# Mutating a nanobody against a DUF5753 protein

The target was a DUF5753 domain-containing protein from Kitasatospora purpeofusca.

Target sequence: MTRTTAQPSQPLAAMHHDFLALAEVTTDHRAFQPEIIWGELQTADYIRATYERLRRVMDVTDEDIDAAVITRLARGRLLGQDNRAYHVLLGEHAITTVVGGADVMRAQLRHLTDRLDTPGLRLGIIPFGAELEATVPGGFAIYNRVRVGIDSLVGPQTVTEMPLVKRFTAMFDLLTQSAAYGPDARALIEAAHDRL

Starting nanobody, numbered sequentially along its chain: QVQLQESGGGLVQAGGSLRLSCAASGRLPSNYFMAWFRQTPGKEREFVAAILLSDGLTLYADSVKGRLTISRGNAKNTVSLQMNVLKPDDTAVYYCAAFDVRSTSMPKYWGQGTQVTVSS

Computed backbone of the complex, before any changes:
């Protein structure tokens, strides 16, 4: 008899390792991040700044932060490889919210514009004031259309029940209708950069 | 249990080159990264570069991209950092590290550091 064990909340440090393994086996990535830059597009300084702030409410060591930087950068190196597709939606809040101070955020926004033309990456930005075709309470990621990941204060949560995964996929598809891509996305990022 | 030994530090003029090496005294599993960090007095340790031992995946901090190159050596569990077009801002103690990014409960290993000084 084979049993699939339900996955409870994981320790913060274990999340880094699971996310790299998951990214390595995933060829179809969809991610919606309304308020923060998607992890695979983060610079080392941006990553460090987010974890330094998390230290205020969680026990996070310097070594945990170092591992998180390496793990997220490793996931980001998968972008542009053959047979990998990434469709990423950011809310405009993600590119206007300052993380790590102006210098760190400015470098992060330049990194986004440098990566806009990465093969296999579609980066959309949902601008302020856009009429949404769907509303969702928070961000999520869809892996190979069979797994949904959700980050929350109680830890990462995974959804693998197919009717629910299809619901998240349908919601993602509706959100794409409100997003700016290509030159329009670039203009939004550049405006956010210039306002720092 | 596993000890890391850095070598190759020293004094070099701005615009010059230096090659750092790091060797592990024991076996590291292939799922480990070997990495370089650096630190100047009074500042936090800064990530420089890393390489995954299994497939050679390389990672770089934005501040060193294009000037520094990490590579695996011919011997098992050795890495080097080729540093070109060095700037005074590259002056620091450089530390070799090795750790498993898939588990935080496994031992993390650090070298003693090697000084790099770039004169203007």
């Amino acid at each position: 008899m084979t049993r699939t064990t339900a996955q409870p909340s994981q320790p913060l440090a274990a999340m880094h390792h699971d996310f790299l393994a998951l990214a390595e086996v995933t060829t179809d990535h969809r991610a919606f991040q309304p308020e923060i830059i998607w992890g695979e597009l983060q610079t080392a300084d941006y990553i460090r700044a987010t974890y330094e702030r998390l230290r205020r409410v969680m026990d996070v060591t310097d070594e945990d932060i170092d591992a998180a930087v390496i793990t997220r950068l490793a996931r980001g190196r998968l972008l542009g490889q053959d047979n990998r597709a990434y469709h990423v939606l950011l809310g405009e809040h993600a590119i206007t919210t300052v993380v790590g101070g102006a210098d760190v955020m400015r470098a992060q926004l330049r990194h986004l514009t440098d990566r806009l033309d990465t093969p296999g990456l579609r980066l959309g930005i949902i601008p302020f004031g856009a009429e949404l075709e769907a509303t969702v309470p928070g961000g999520f990621a869809i892996y190979n259309r069979v797994r949904v990941g959700i980050d929350s204060l109680v830890g990462p949560q995974t959804v693998t029940e197919m009717p629910l995964v299809k619901r998240f996929t349908a919601m993602f598809d509706l959100l794409t209708q409100s997003a700016a891509y290509g030159p329009d996305a670039r203009a939004l990022i550049e405006a956010a950069h210039d306002r720092l | 249990q596993v000890q890391l030994q850095e070598s190759g530090g020293g004094l070099v003029q701005a615009g010059g080159s230096l090659r750092l090496s790091c060797a592990a005294s024991g076996r590291l599993p292939s799922n480990y990264f070997m990495a370089w960090f650096r630190q100047t007095p009074g500042k936090e340790r800064e990530f420089v570069a890393a390489i995954l031992l299994s497939d050679g995946l390389t990672l770089y901090a934005d501040s060193v991209k294009g000037r520094l190159t990490i590579s695996r050596g011919n011997a098992k569990n050795t890495v080097s950092l080729q540093m070109n077009v060095l700037k005074p801002d590259d002056t620091a103690v450089y530390y070799c590290a090795a750790f498993d990014v898939r588990s935080t409960s496994m031992p993390k290993y650090w070298g003693q550091g090697t000084q790099v000084t770039v004169s203007s």

All structures and effects on binding were computed, and none was tested experimentally.

## P107->Q

In terms of predicted binding, P107->Q in CDR3 was an improvement over the starting nanobody. Neither proline nor glutamine held a steady contact, but binder F47 gained packing against target A44, and binder D62 a hydrogen bond to target H111. Removing proline's backbone constraint may have helped indirectly. This mutant became the working design.

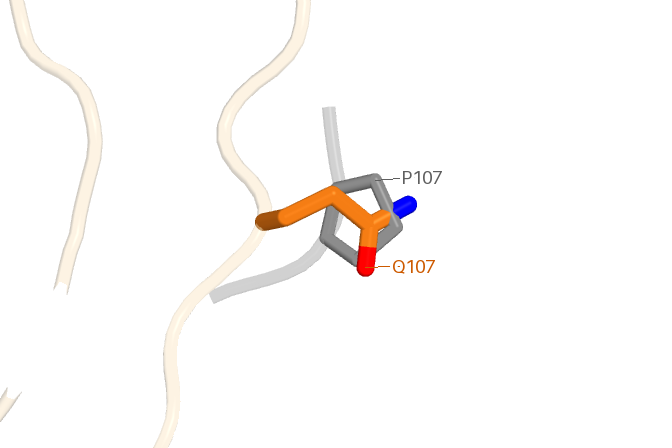
P107->Q has no target residue near enough to draw; close-ups show old side chains in gray, new ones in orange and target residues in blue. Throughout, dashed lines are the polar contacts of just the one model drawn; some don't hold up in repeat predictions, and the text doesn't count them.

## L59->Q

Giving the binder L59->Q resulted in a large loss of predicted binding. This CDR2 leucine had rested against I70, L73, A74 and R77 on a target helix. The mutant could not be placed reliably, perhaps because a polar amide suited that largely hydrophobic patch poorly. L59 stayed.

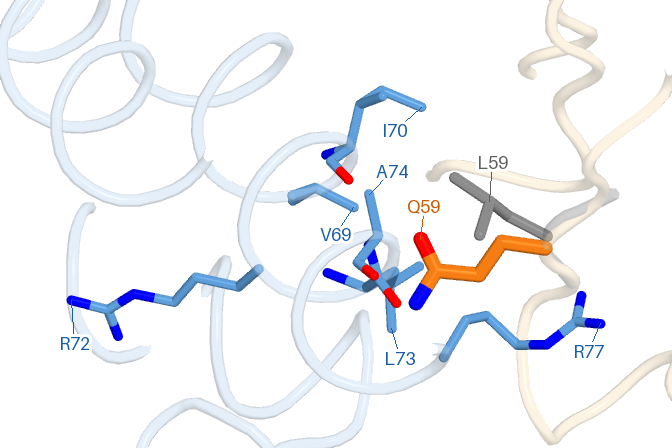
L59->Q is overlaid on the earlier pose beside target I70, L73, A74 and R77.

## L57->Y

The L57->Y mutant's modeled affinity was far lower than the working design's. Leucine, also in CDR2, had leaned on target R77, whereas tyrosine yielded no dependable binding arrangement. Its ring may have been too bulky, and it was discarded.

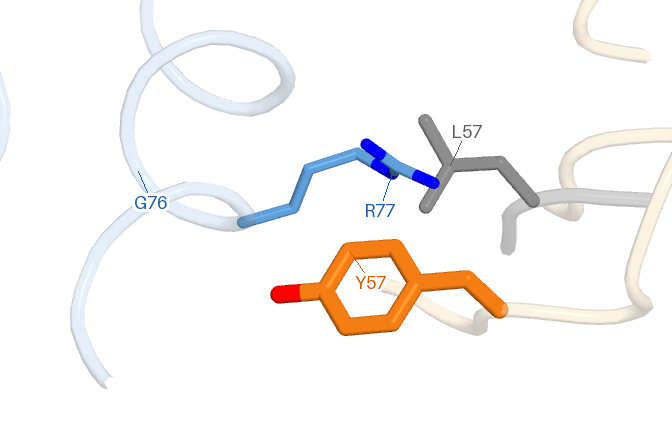
L57->Y is shown with target G76 and R77.

## F99->H

The expected effect of F99->H on affinity was strongly detrimental. The CDR3 phenylalanine had packed against target I70, and with histidine the complex became uncertain. A smaller, more polar ring probably made a poorer partner for isoleucine. F99 was retained.

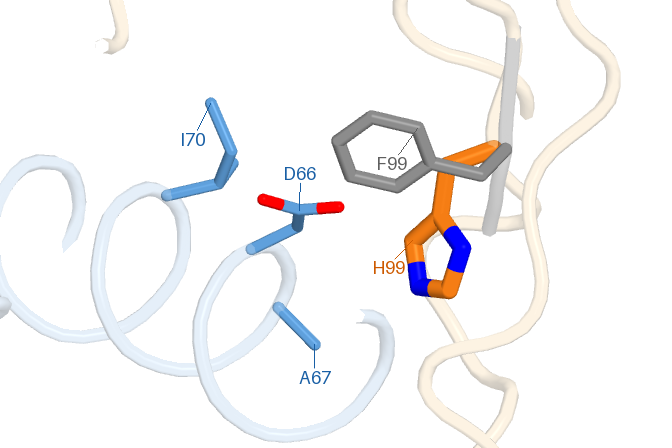
F99->H is overlaid on the earlier pose near target D66, A67 and I70.

## K108->S

For predicted binding, K108->S in CDR3 was a large step forward. Lysine had lain against target E63; serine only grazed it, while binder T104 gained contact with target A14. Losing a positive charge beside glutamate might seem costly, but the pair had shown no salt bridge, and a small side chain may have let the loop settle. S108 joined the working design.

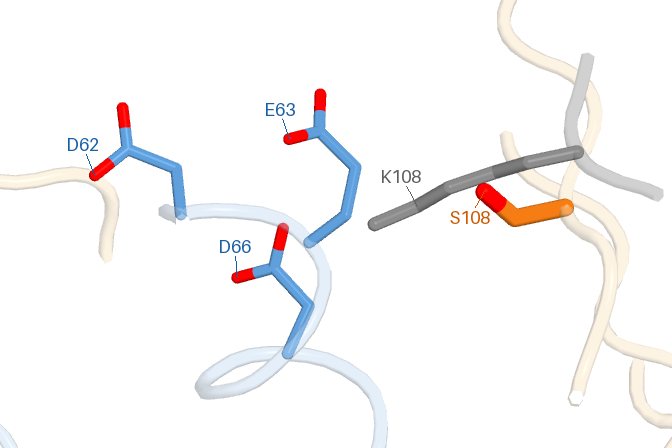
K108->S appears beside target D62, E63 and D66.

## M106->I

Introducing M106->I left computed binding essentially unchanged. The CDR3 methionine had touched target A13, H17, A67 and T71; isoleucine exchanged H17 and T71 for E63 and D64. Binder F33 also lost target A74, and binder T104 lost target A14. The rearrangement brought no advantage, so methionine remained.

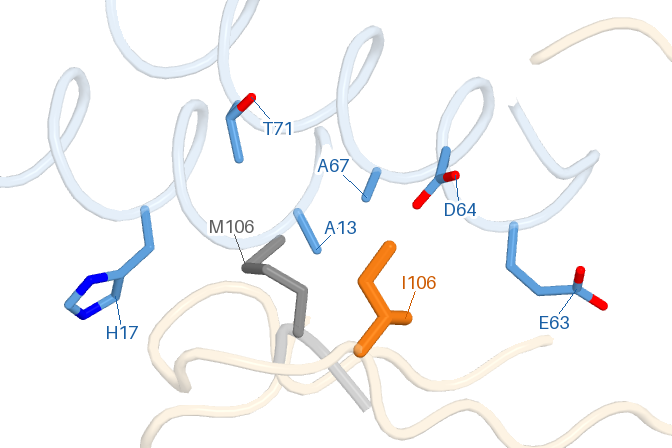
M106->I is shown among target A13, H17, E63, D64, A67 and T71.

## L59->I and M106->L

With L59->I and M106->L, predicted affinity was much lower than the working design's. Binder I59 kept target L73 and A74 but traded R77 for I70, while binder L106 retained only target A67. Binder A50 gained target I70, but the contacts of binder F33 with target A74 and binder T104 with target A14 disappeared. Both mutations preserved hydrophobicity, suggesting a problem of shape, though neither could be blamed alone. Both were dropped.

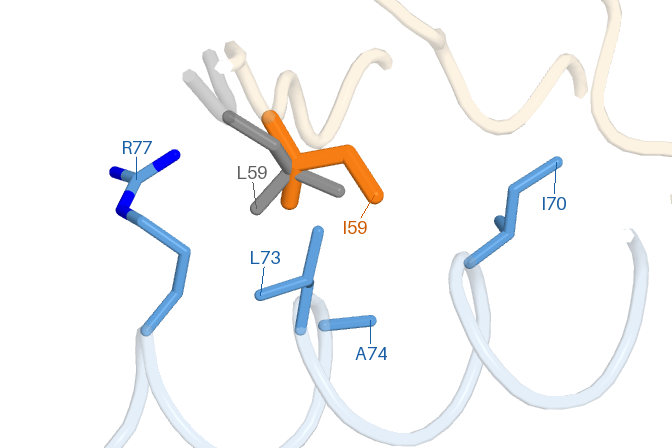
L59->I is shown against target I70, L73, A74 and R77.

## M106->R

No appreciable effect on affinity was expected from M106->R. Arginine gave up methionine's packing and merely brushed target P11. The contacts did not explain why this cost so little. The working design kept M106.

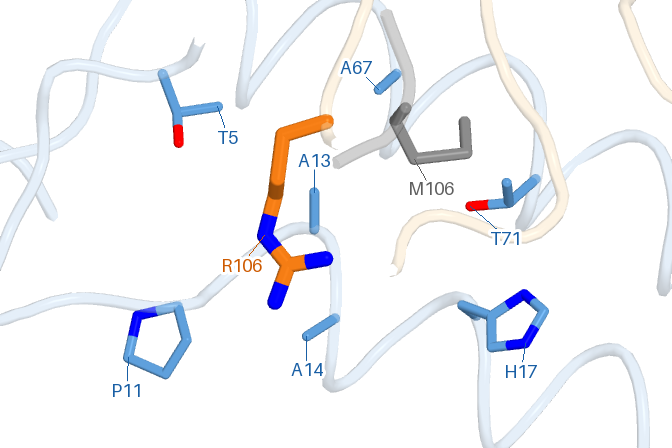
M106->R is drawn with target residues including P11, A13, H17, A67 and T71.

## L59->M and S103->D

In modeled binding, L59->M with S103->D was neither a gain nor a loss. Binder M59 held target L73 and A74 but lost R77, and CDR3 position 103 still only skimmed target H17. Binder V101 and M106 gained packing with target L20 and P8, respectively, and binder S108 formed a backbone hydrogen bond with target A6. Possibly offsetting this, binder F99 lost target A67 and binder R102 lost its salt bridge to target E24. Neither mutation was kept.

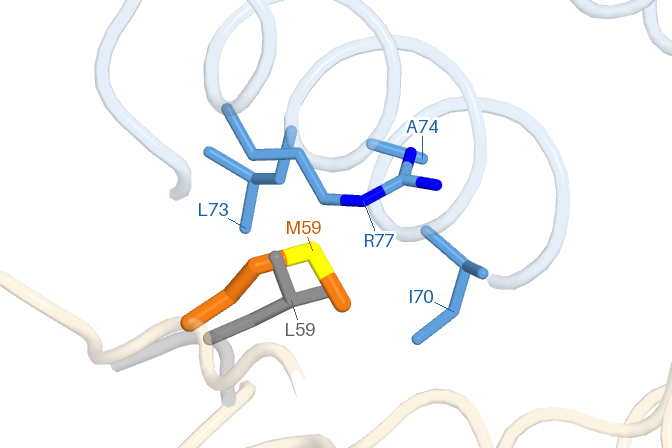
L59->M appears with target I70, L73, A74 and R77.

## V101->D

When the binder took on V101->D, the result was a severe loss of predicted binding. The CDR3 valine had only lightly touched target H17, L20 and I70, yet aspartate left no credible complex. Placing a charge near those hydrophobic side chains probably carried a desolvation cost. Valine stayed.

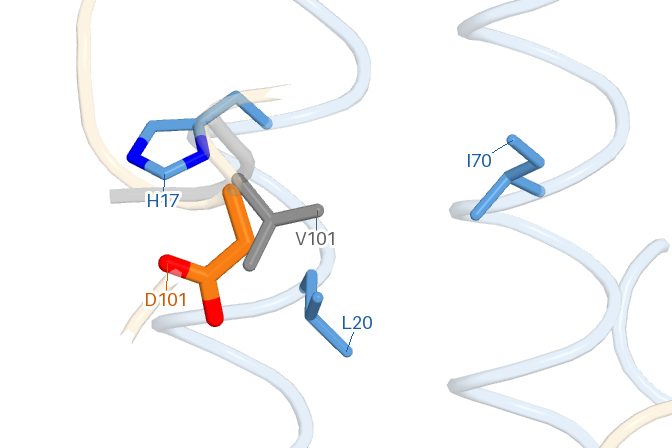
V101->D is shown near target H17, L20 and I70.

## F33->N and S108->R

The computed affinity of the mutant carrying F33->N and S108->R was far below the working design's. F33 in CDR1 had covered target I70 and A74, and binder S108 had sat at the edge of target E63; the mutant's placement was unreliable. Lost hydrophobic packing, the return of a long cationic side chain at 108, or both could have been responsible. The pair was rejected.

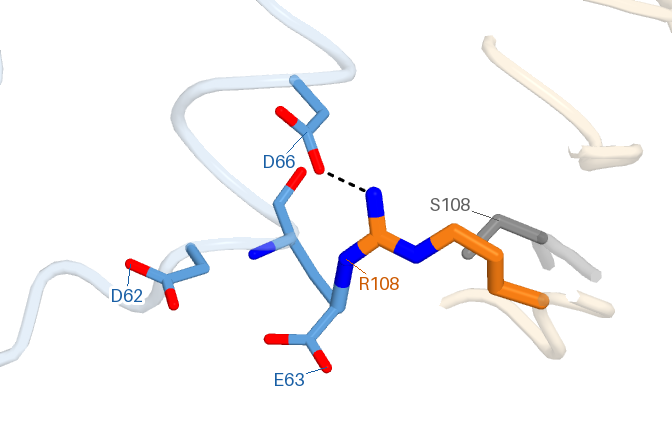
S108->R is shown beside target D62, E63 and D66.

## F33->I

The predicted effect of F33->I on affinity was beneficial. Isoleucine kept target I70 but released A74, and the nanobody shifted. Target R77 lost its hydrogen bond to the binder's T58 backbone, gaining instead packing with binder L52 and a salt bridge with binder D55. Binder L59 lost target A74 and R77, while binder V101 gained target L20. A smaller, still hydrophobic residue apparently allowed better seating. I33 was carried forward.

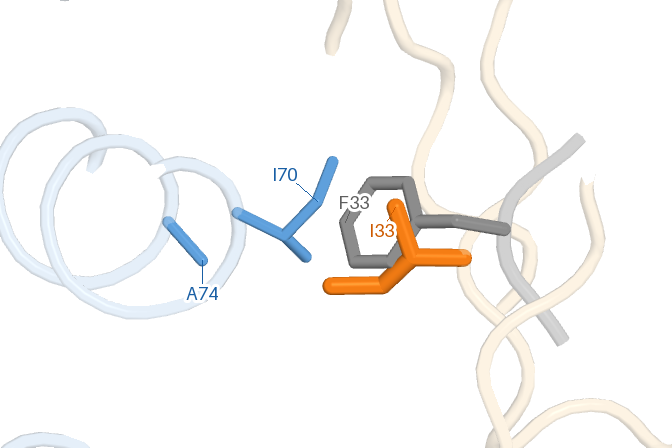
F33->I appears with target I70 and A74.

## M106->V

In terms of predicted binding, M106->V was a large step backward. Valine kept target A13 and H17 and added A67, but lost P8 and T71. Binder L59 regained target A74, while binder L52, V101 and T104 lost target R77, L20 and H17, respectively. Since isoleucine and arginine had been tolerated earlier, the shifted interface may have depended more on methionine's reach. M106 was retained.

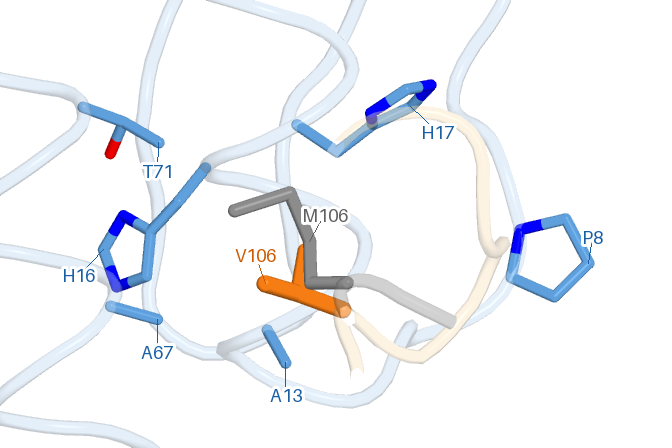
M106->V is drawn among target P8, A13, H16, H17, A67 and T71.

## A50->G and L57->N

Adding A50->G and L57->N in CDR2 resulted in an improvement in modeled binding. Glycine gave up alanine's marginal contact with target I70, asparagine preserved packing against target R77, and binder L59 recovered target A74. Extra room at 50 or a compact polar neighbor for the arginine might have helped, but their contributions could not be separated. Both entered the working design.

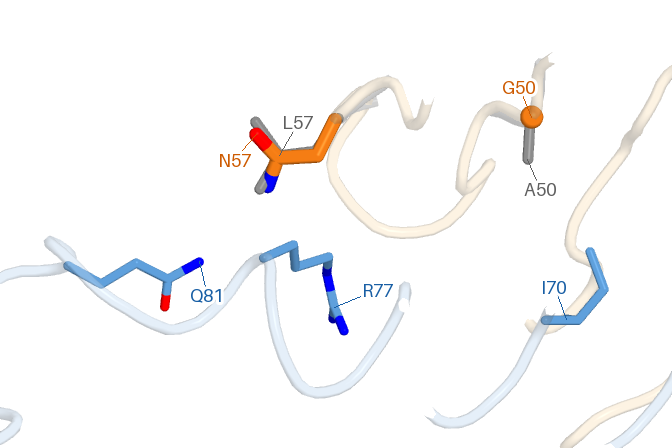
A50->G and L57->N are shown with target I70, R77 and Q81.

## R102->D

The R102->D mutant's expected affinity was far lower than the working design's. The CDR3 arginine had made a backbone hydrogen bond to target H17; aspartate scarcely reached target R75 as the nanobody moved. Hydrogen bonds from binder R45 to target R48 and binder T104 to target A14 vanished, although binder E46 also left the like-charged target D45. The charge reversal seemingly disturbed the wider interface, and it was not kept.

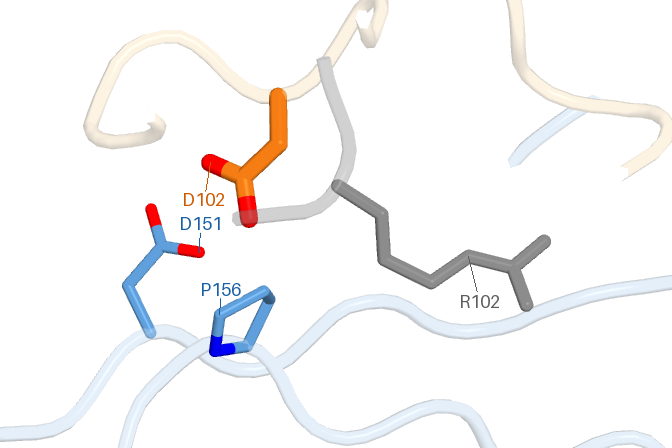
R102->D is shown near target D151 and P156, with the old binder overlaid on the new pose.

## The final design and what the target favored

The best design combined F33->I, A50->G, L57->N, P107->Q and K108->S. Its interface was modeled with confidence, and its predicted binding was far better than the starting nanobody's.

Final sequence: QVQLQESGGGLVQAGGSLRLSCAASGRLPSNYIMAWFRQTPGKEREFVAGILLSDGNTLYADSVKGRLTISRGNAKNTVSLQMNVLKPDDTAVYYCAAFDVRSTSMQSYWGQGTQVTVSS

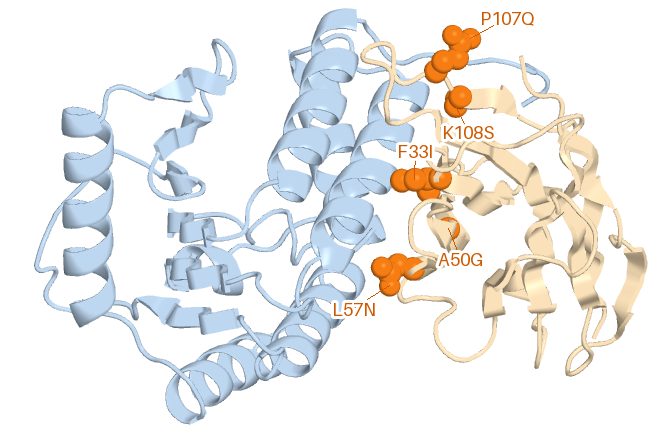
The final complex shows the target in pale blue, the binder in pale orange and the mutated side chains as orange spheres.

The predictions favored hydrophobic side chains at binder positions 33, 37, 47, 59 and 99, covering the target helix around I70, L73 and A74, with isoleucine preferred to phenylalanine at 33. Target R77 was met by binder L52, acidic D55 and compact N57, the last introduced alongside G50. In CDR3, they favored valine at 101 against target L20, R102 and T104 making backbone hydrogen bonds to target H17 and A14, flexible methionine at 106 and glutamine at 107. The binder's small S108, together with W110, paired with the target's N-terminal backbone.

The predictions disfavored polar replacements at binder positions 59 and 99, aspartate at 101 or 102, tyrosine at 57 and, with I33 present, valine at 106. The pairs L59->I with M106->L and F33->N with S108->R were likewise predicted to weaken binding sharply.